# Fitting a minibinder to a teneurin NHL domain-containing protein

A binding site that mixes oily strands with charged, polar loops poses two chemical problems at once. The binder has to cover the hydrophobic side chains, and it has to offer new partners to any polar groups it takes away from water. Here a 71-residue minibinder faces such a site on a teneurin NHL domain-containing protein from FCB group bacteria.

The target sequence, which may be one domain of the protein: MVFLVREGVLFVVDSGNHRIRTIEADTIRIVAGNGTDGYSGDGGPATDASLNGPMAVYVDHDGNVYFADTDNHRIRRLEAESGIVITVAGSGRSGQCRVDIPATKSKRQQF

The starting binder: EDDARDLGRNPGDLVRAVNFSDRPETPAQIEALFPSGYRALSPSFDPPVRLPDGRYLFTFTFRPRRRRRRR

Predicted starting complex, target first:
């Protein structure tokens, strides 16, 4: 299922609750974050992952969601079909690298 | 619904929402996306940004309010 299938999807960056949500078709869903600040969960369900102050969301044409996991100093990606989160840039230190090529490959990708 | 239960739990919390659309949406069109059981209070809309892929990015900030709670 591609996340970016329909126009009219709102992505809610709930930074203070350390979650990313969507609003679509009269439904609010959590798509990333377990509500606890921290860094965890790469390679597993994004809803089980700890985020820290997530900001800035970009959704590509395949429906994958990139977000700045700001206080973890990382860019992470939510896979559209699997719901798995990975880190695609940054090492957890201030001044992390930018996302210009996939330097890390997702583990557990489902096809 | 459970996925929304902690959004707006603390009145006055300010959250940011974004929308990606193939067309330039208006604030009224974005507000219409909110579910009937939930309200976005005091929304503040940023000017839309045209993305390199041709879509529009709409960013706005609001205070969420739940209409109803279940146990």
């Amino acid at each position: 299922m591609v996340f970016l299938v329909r126009e009219g999807v709102l992505f809610v960056v709930d930074s203070g609750n350390h979650r990313i949500r969507t609003i679509e078709a009269d439904t609010i869903r959590i798509v990333a974050g377990n509500g606890t600040d921290g860094y965890s969960g790469d390679g597993g369900p994004a809803t089980d992952a700890s985020l820290n102050g997530p900001m800035a969301v970009y959704v590509d044409h395949d429906g994958n969601v990139y977000f700045a996991d700001t206080d973890n100093h990382r860019i992470r990606r939510l896979e559209a079909e699997s719901g798995i989160v990975i880190t695609v840039a940054g090492s957890g230190r201030s001044g992390q690298c930018r996302v210009d090529i996939p330097a890390t490959k997702s583990k557990r990708q489902q096809f | 619904e459970d996925d929304a239960r902690d959004l707006g739990r603390n009145p006055g919390d300010l959250v940011r929402a974004v929308n990606f659309s193939d067309r330039p949406e208006t604030p009224a069109q974005i507000e219409a996306l909110f579910p009937s059981g939930y309200r976005a209070l005091s929304p503040s809309f940023d000017p839309p940004v045209r993305l390199p892929d041709g879509r529009y990015l709409f960013t706005f900030t609001f205070r969420p309010r739940r209409r109803r709670r279940r146990r």

Every structure and binding outcome here is computed, and none is measured. Each round makes replacements in the parent, the best binder so far, and a variant takes over only if it is predicted to bind better. The starting design has no reliably predicted position on the target.

## The binder's first strand and its loops

Problem 1. Could Val18Met/Tyr38Gln give the binder a tighter hold on the target?

Solution. No, the predicted hold is looser, and the starting design remains the parent. Binder position 18 lies in the first strand and position 38 in a loop. Neither design docks convincingly, so there are no contacts to explain the difference.

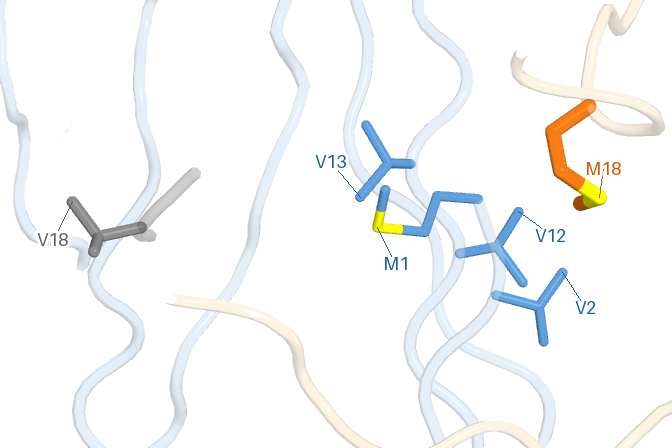
Val18Met with target Met1, Val2, Val12 and Val13; in close-ups the old side chain is gray, the new one orange and the target blue. The close-ups each come from a single predicted structure, whose polar contacts are dashed; a bond that most other predictions lack is treated as absent in the text.

Problem 2. Is binding to the target worse or better with Asp22Arg?

Solution. Better, by prediction, and this variant becomes the parent. The binder now settles into a defined position, with its loop residue Arg22 against target Phe3 and Glu7. Trading a short acid for a long, positive side chain plausibly removes repulsion near that glutamate and adds surface for packing.

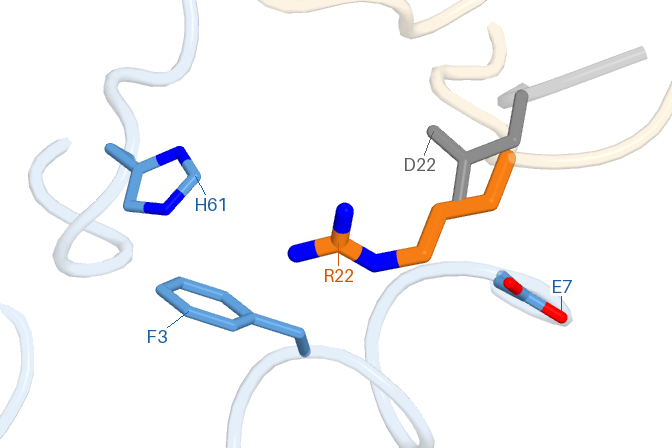
Asp22Arg with target Phe3, Glu7 and His61.

Problem 3. What is the binding outcome of Pro35Asp?

Solution. A large predicted reduction, so proline stays. In the parent, this loop residue rests on target Ile23, Asp26 and Ile28; with aspartate, the binder has no dependable placement. A negative charge probably suits neither the isoleucines nor the neighboring acid, and the loop also loses proline's stiffness.

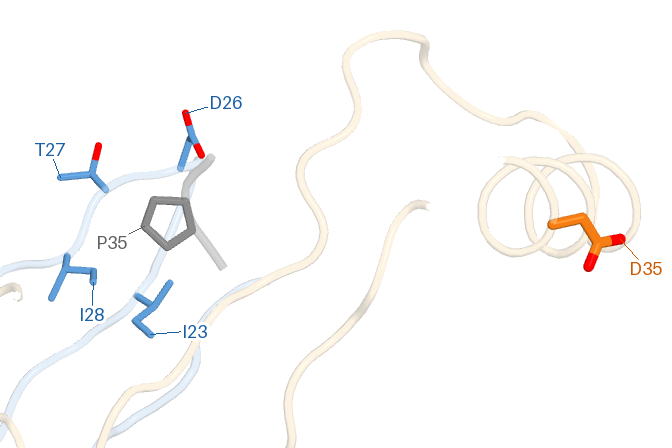
Pro35Asp with target Ile23, Asp26, Thr27 and Ile28.

Problem 4. Could Arg5Ala tighten the binder's hold?

Solution. No, the computed hold stays similar, and the parent is kept. Neither side chain at this loop position makes lasting contact with the target, which likely explains the tolerance. Binder Val15 gains contact with target Asp14, to no evident benefit.

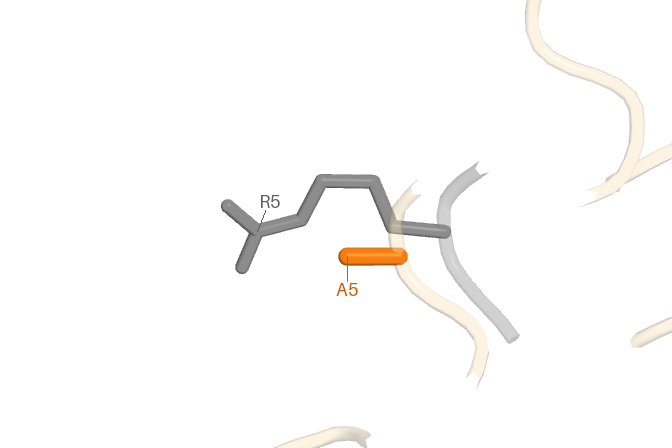
Arg5Ala, with no target residue near enough to draw.

Problem 5. Is binding worse or better with Val18Lys/Phe34Asp?

Solution. Much worse, as modelled, and the pair is dropped. Binder Val18 pairs its backbone with target Phe11 and packs against Val57, while the binder's loop residue Phe34 covers target Leu10 and Ile23. The variant no longer docks reliably. Both replacements bring a charge to an oily surface, so either could be responsible.

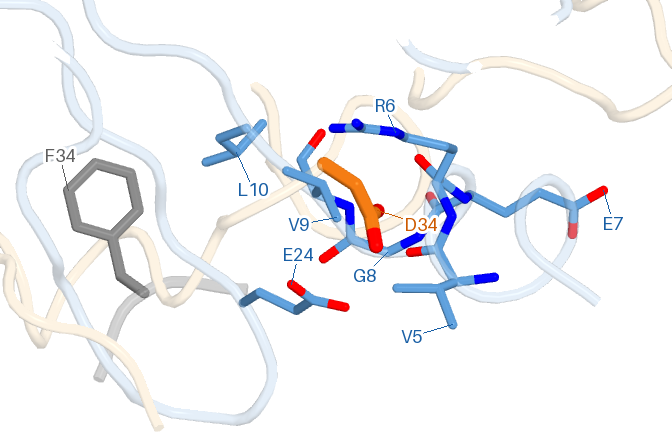
Phe34Asp with the target stretch from Val5 to Leu10, and Glu24.

## Around target Glu7 and the neighboring strands

Problem 6. What does Glu25Arg do to binding?

Solution. It brings a predicted improvement and is carried forward. The binder's Glu25, in a loop, has no persistent partner, whereas Arg25 hydrogen-bonds to the backbone of target Glu7. Arginine can donate to a backbone carbonyl as glutamate cannot, and its charge should suit this acidic neighborhood.

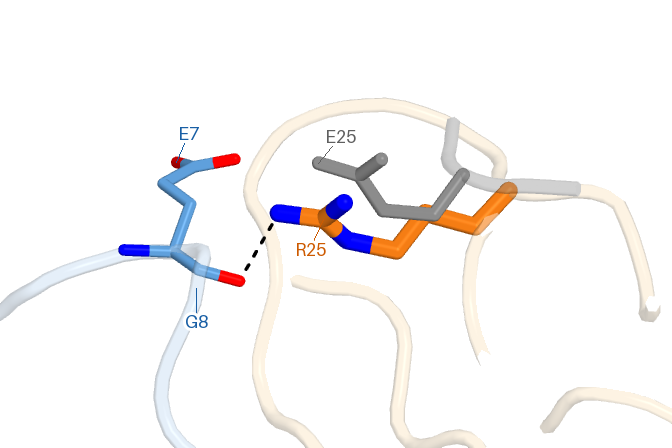
Glu25Arg with target Glu7 and Gly8.

Problem 7. Could Arg25His give the binder a tighter hold?

Solution. No, a looser one is predicted, and arginine stays. Histidine only grazes target Glu7 and loses the hydrogen bond. Binder Arg22 also gives up its backbone hydrogen bond and packing with Glu7. The shorter, mostly neutral ring seems unable to keep this loop in place.

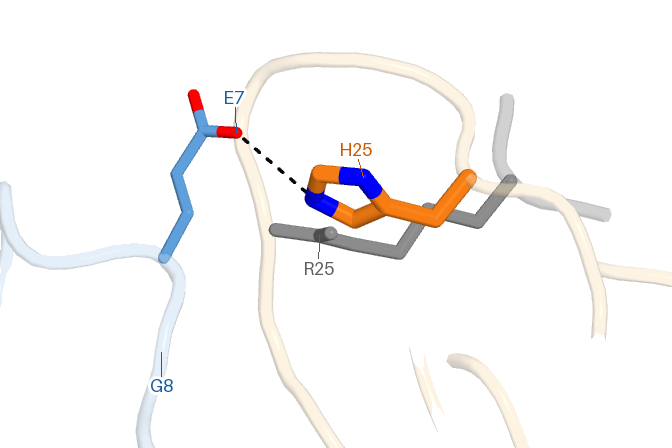
Arg25His with target Glu7 and Gly8.

Problem 8. Is binding worse or better with Phe20Met/Leu33Ala?

Solution. Worse, in the prediction, so the parent stands. In the binder's first strand, Met20 keeps phenylalanine's contacts with target Tyr58 and Val59. In its helix, Leu33 lies against target Gly8 and Leu10, but Ala33 merely brushes Leu10 and Ile23. Binder Ile30 picks up target Leu10, while binder Arg22 loses its backbone bond to Glu7. Thinner hydrophobic cover is a plausible cause, though the two replacements cannot be separated.

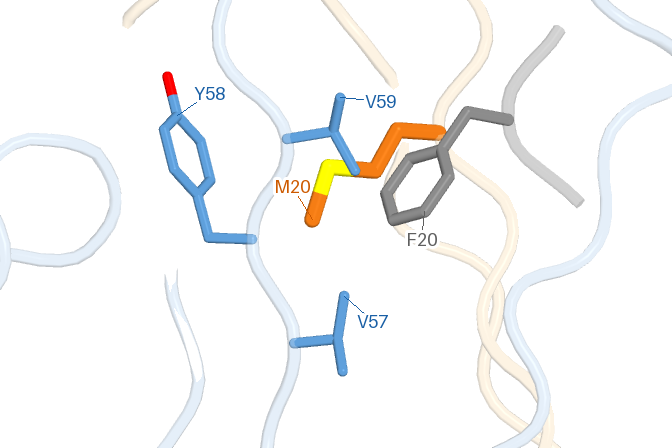
Phe20Met with target Val57, Tyr58 and Val59.

Problem 9. What is the binding outcome of Arg22Met/Pro35Met?

Solution. A large computed reduction, with no trustworthy docking, and the pair is discarded. In the parent, Arg22 packs against target Glu7, makes a backbone hydrogen bond to it, and also bonds to His61. Binder Pro35 sits on target Ile23, Asp26 and Ile28. Methionine offers neither arginine's charge nor proline's rigidity, and either loss might matter.

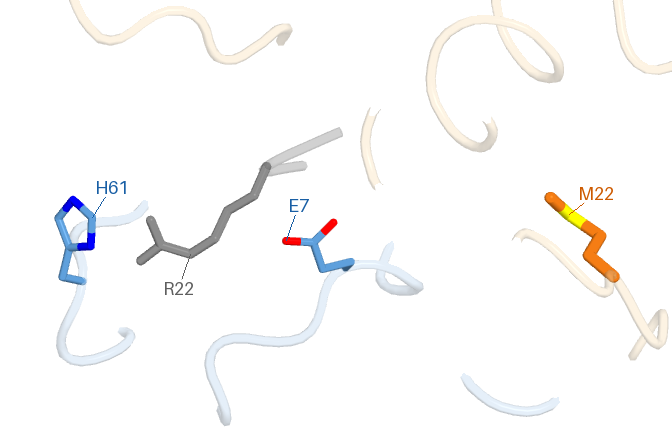
Arg22Met with target Glu7 and His61.

## The binder's ends and its hydrophobic contacts

Problem 10. Could Asp3Gly/Phe62Ile strengthen the hold on the target?

Solution. No, the modelled hold is looser, and neither is kept. Gly3, in the binder's opening loop, retains the backbone hydrogen bond to target Arg21 but loses aspartate's packing on Arg29 and Ile30. In the third strand, Ile62 loses phenylalanine's faint contact with target Val12. Binder Arg55 also stops bonding to target Tyr58. These small losses may add up.

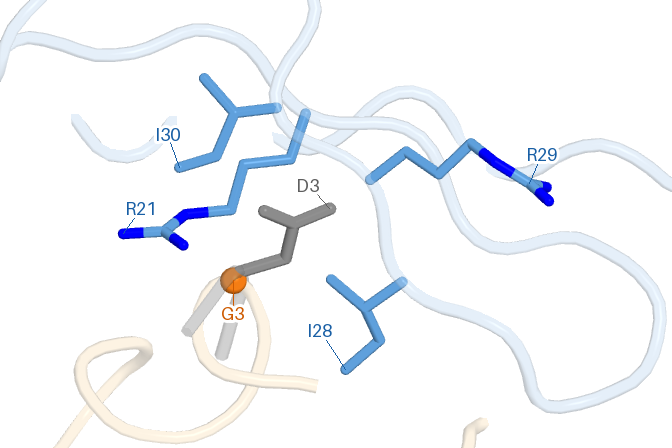
Asp3Gly with target Arg21, Ile28, Arg29 and Ile30.

Problem 11. Is binding worse or better with Pro35Phe?

Solution. Far worse, by prediction, so proline remains. Its seat on target Ile23, Asp26 and Ile28 gives way to an uncertain placement of the whole binder. Hydrophobicity alone is evidently not enough. Since aspartate, phenylalanine and, in a pair, methionine all fare badly, proline's compact shape or its restraint on the backbone is probably what counts.

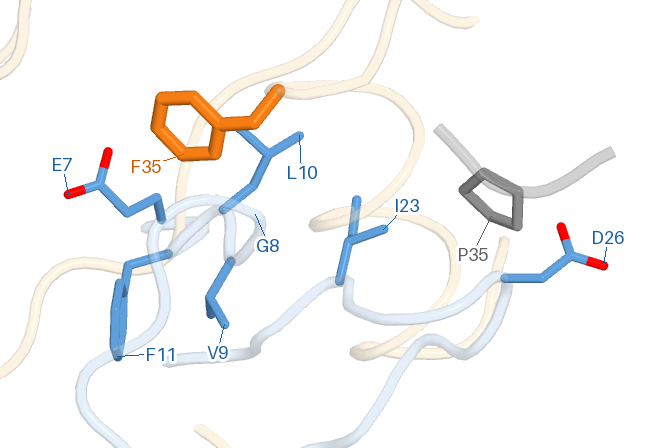
Pro35Phe with the target stretch from Glu7 to Phe11, plus Ile23 and Asp26.

Problem 12. How does Phe34Lys affect binding?

Solution. It causes a predicted reduction and is dropped. The binder's phenylalanine covers target Leu10 and Ile23, while lysine makes no lasting contact. Binder Ala17 gains contact with Leu10, apparently too little to compensate. As round 5 suggested, this oily patch seems to want an uncharged partner.

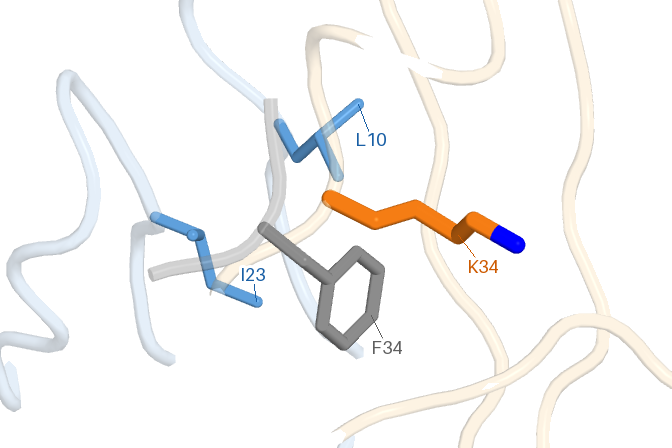
Phe34Lys with target Leu10 and Ile23.

Problem 13. Could Phe20Leu give the binder a tighter hold?

Solution. No, the expected hold is looser, and phenylalanine stays. Leucine still meets target Val59 but no longer Tyr58. Reach may matter at this strand position, because phenylalanine and the long methionine of round 8 both touch the tyrosine.

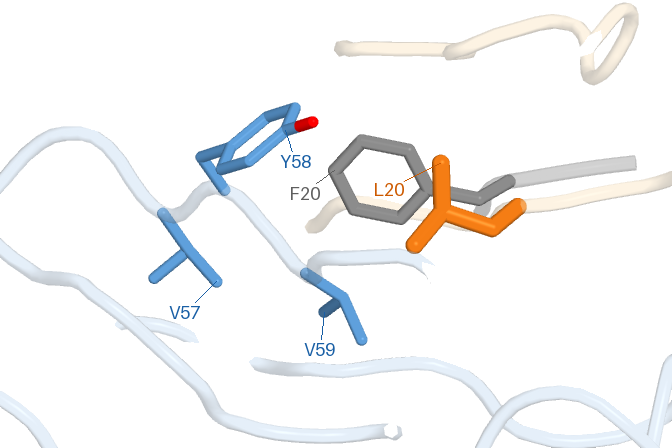
Phe20Leu with target Val57, Tyr58 and Val59.

## Loops and strands across the interface

Problem 14. Is binding worse or better with Arg25Leu/Arg55Gly?

Solution. Much worse, as computed, and the parent is retained. Binder Arg25 hydrogen-bonds to the backbone of target Glu7, and Arg55, in the binder's third strand, bonds to target Tyr58 and the backbone of Val59. Neither new residue has a side chain that can do this, and the binder loses its defined position. The damage cannot be assigned to one replacement.

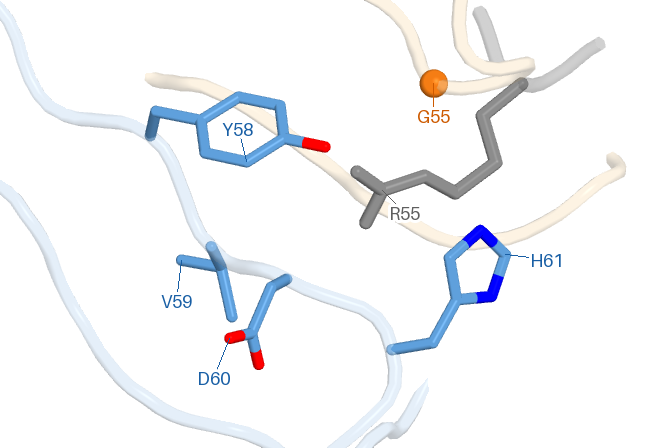
Arg55Gly with target Tyr58, Val59, Asp60 and His61.

Problem 15. What is the binding outcome of Ala4Leu/Arg23Lys?

Solution. A predicted improvement, and both loop replacements pass into the parent. Leu4 packs on target Ile28 as alanine did, while Lys23 gives up arginine's salt bridge with target Glu7.

The contacts of the binder's opening loop also shift. Its Leu7 gains target Val12, and its Arg9 packs on target Gly16 and bonds to that residue's backbone. Its Asp3 leaves target Ile30, and its Asp6 loses salt bridges with target Arg19 and Arg21. Better hydrophobic packing may outweigh the lost charge pairs, but neither replacement is tested alone.

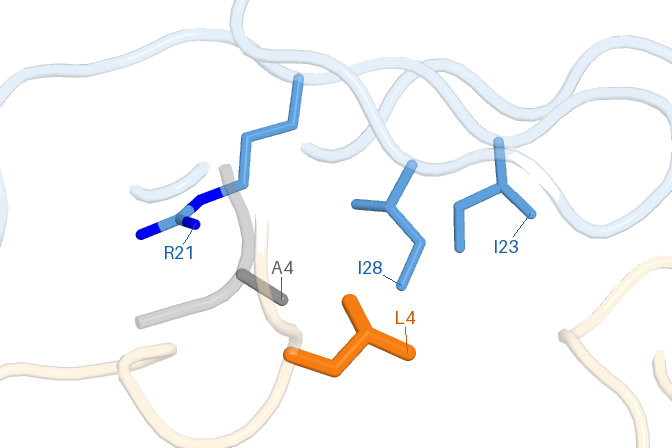
Ala4Leu with target Arg21, Ile23 and Ile28.

Problem 16. Could Leu14Arg/Phe58Ser give the binder a tighter hold?

Solution. Yes, the predicted hold is tighter, and this variant becomes the parent. Neither loop position 14 nor third-strand position 58 engages the target steadily, before or after, and binder Arg9 even loses its hydrogen bond to target Gly16. The contacts do not explain this gain.

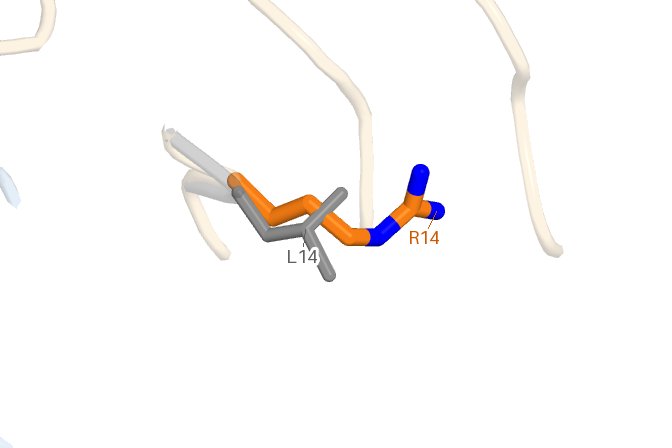
Leu14Arg, with no target residue within drawing range.

Problem 17. Is binding worse or better with Asn19Val?

Solution. Far worse, in the model, so asparagine stays. From the binder's first strand, its amide hydrogen-bonds to the backbone of target Glu7 and Val9. Valine only skims target Gly8, Val9 and Leu10, probably leaving those backbone groups without partners. New contacts do not make up for it: binder Arg9 bonds to target Asn17, binder Ala17 packs on target Leu10, and binder Arg25 forms a salt bridge with target Glu7.

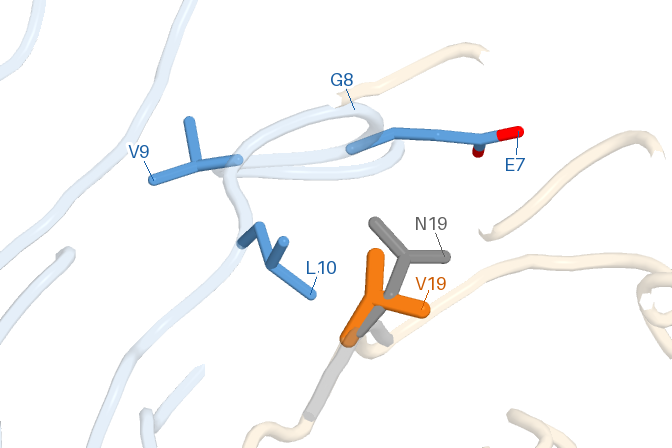
Asn19Val with target Glu7, Gly8, Val9 and Leu10.

Problem 18. What does Arg9Trp/Ser36Asp do to binding?

Solution. It brings a large predicted reduction, and both loop replacements are discarded. Binder Arg9 rests on target Gly16, whereas Trp9 packs against and hydrogen-bonds to target Asp14. Binder Leu7 loses target Val12, and binder Gly8 loses its backbone bond to Asp14. Binder Asp36 keeps serine's backbone bond to target Asp26, and Pro35 beside it gains contact with target Ile28. The bulky ring may displace the opening loop, or the new acid may repel Asp26.

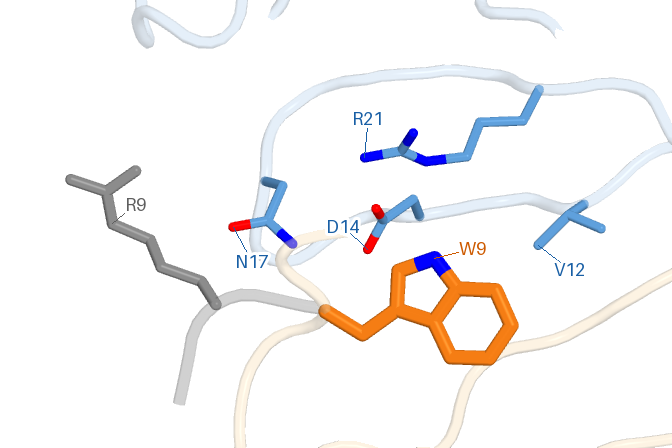
Arg9Trp with target Val12, Asp14, Asn17 and Arg21.

Problem 19. Could Ser21Ala/Phe60Met tighten the hold?

Solution. No, the computed hold stays similar, and the parent is kept. In the first strand, Ala21 packs on target Glu7, which serine only grazes. Third-strand position 60 has no steady partner with either side chain, and binder Arg55 loses its bond to target Tyr58. These changes may be minor or may cancel.

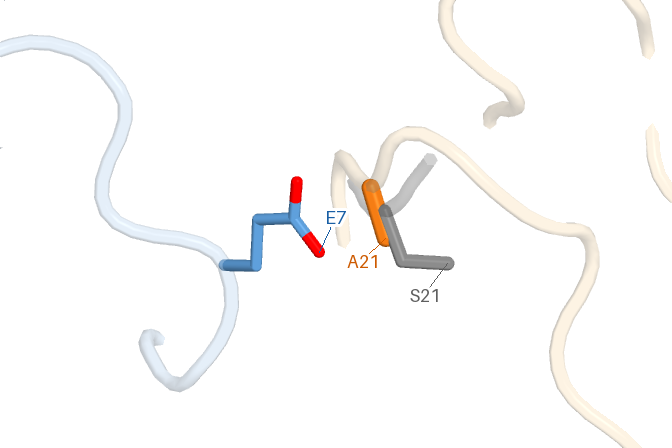
Ser21Ala with target Glu7.

## What this target wants from a binder

The best design is the one from round 16, carrying Ala4Leu/Leu14Arg/Asp22Arg/Arg23Lys/Glu25Arg/Phe58Ser. It docks confidently and is predicted to bind far better than the start.

Its sequence: EDDLRDLGRNPGDRVRAVNFSRKPRTPAQIEALFPSGYRALSPSFDPPVRLPDGRYLSTFTFRPRRRRRRR

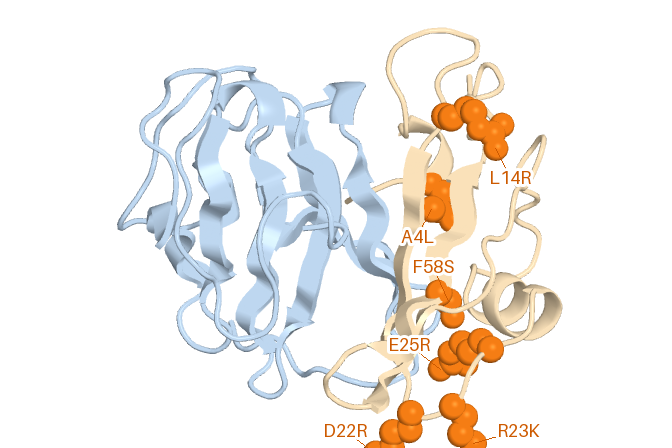
The final complex, with the target pale blue, the binder pale orange and side chains that differ from the start as orange spheres.

The predictions favor a binder strand that pairs with the target's, Arg16 with target Val13 and Val18 with target Phe11. Along that strand they favor a polar amide at position 19 for the backbone of target Glu7 and Val9, and phenylalanine at 20 for target Phe11, Tyr58 and Val59. Around target Glu7, they prefer arginine to an acid at binder positions 22 and 25.

The target's Leu10, Ile23 and Ile28 call for hydrophobic cover. Binder Phe34 and the compact, rigid Pro35 have the clearest support, while that for Leu33 and Leu4 comes from paired replacements. The same caution applies to Arg55, which bonds to target Tyr58 and Val59, and to the opening loop, where binder Leu7 and Gly8 meet target Val12 and Asp14.

The predictions argue against putting charges on the oily patch, replacing Pro35, shortening the side chain at 20 or 25, or removing the hydrogen bonds of Asn19. An added salt bridge elsewhere does not make up for those bonds.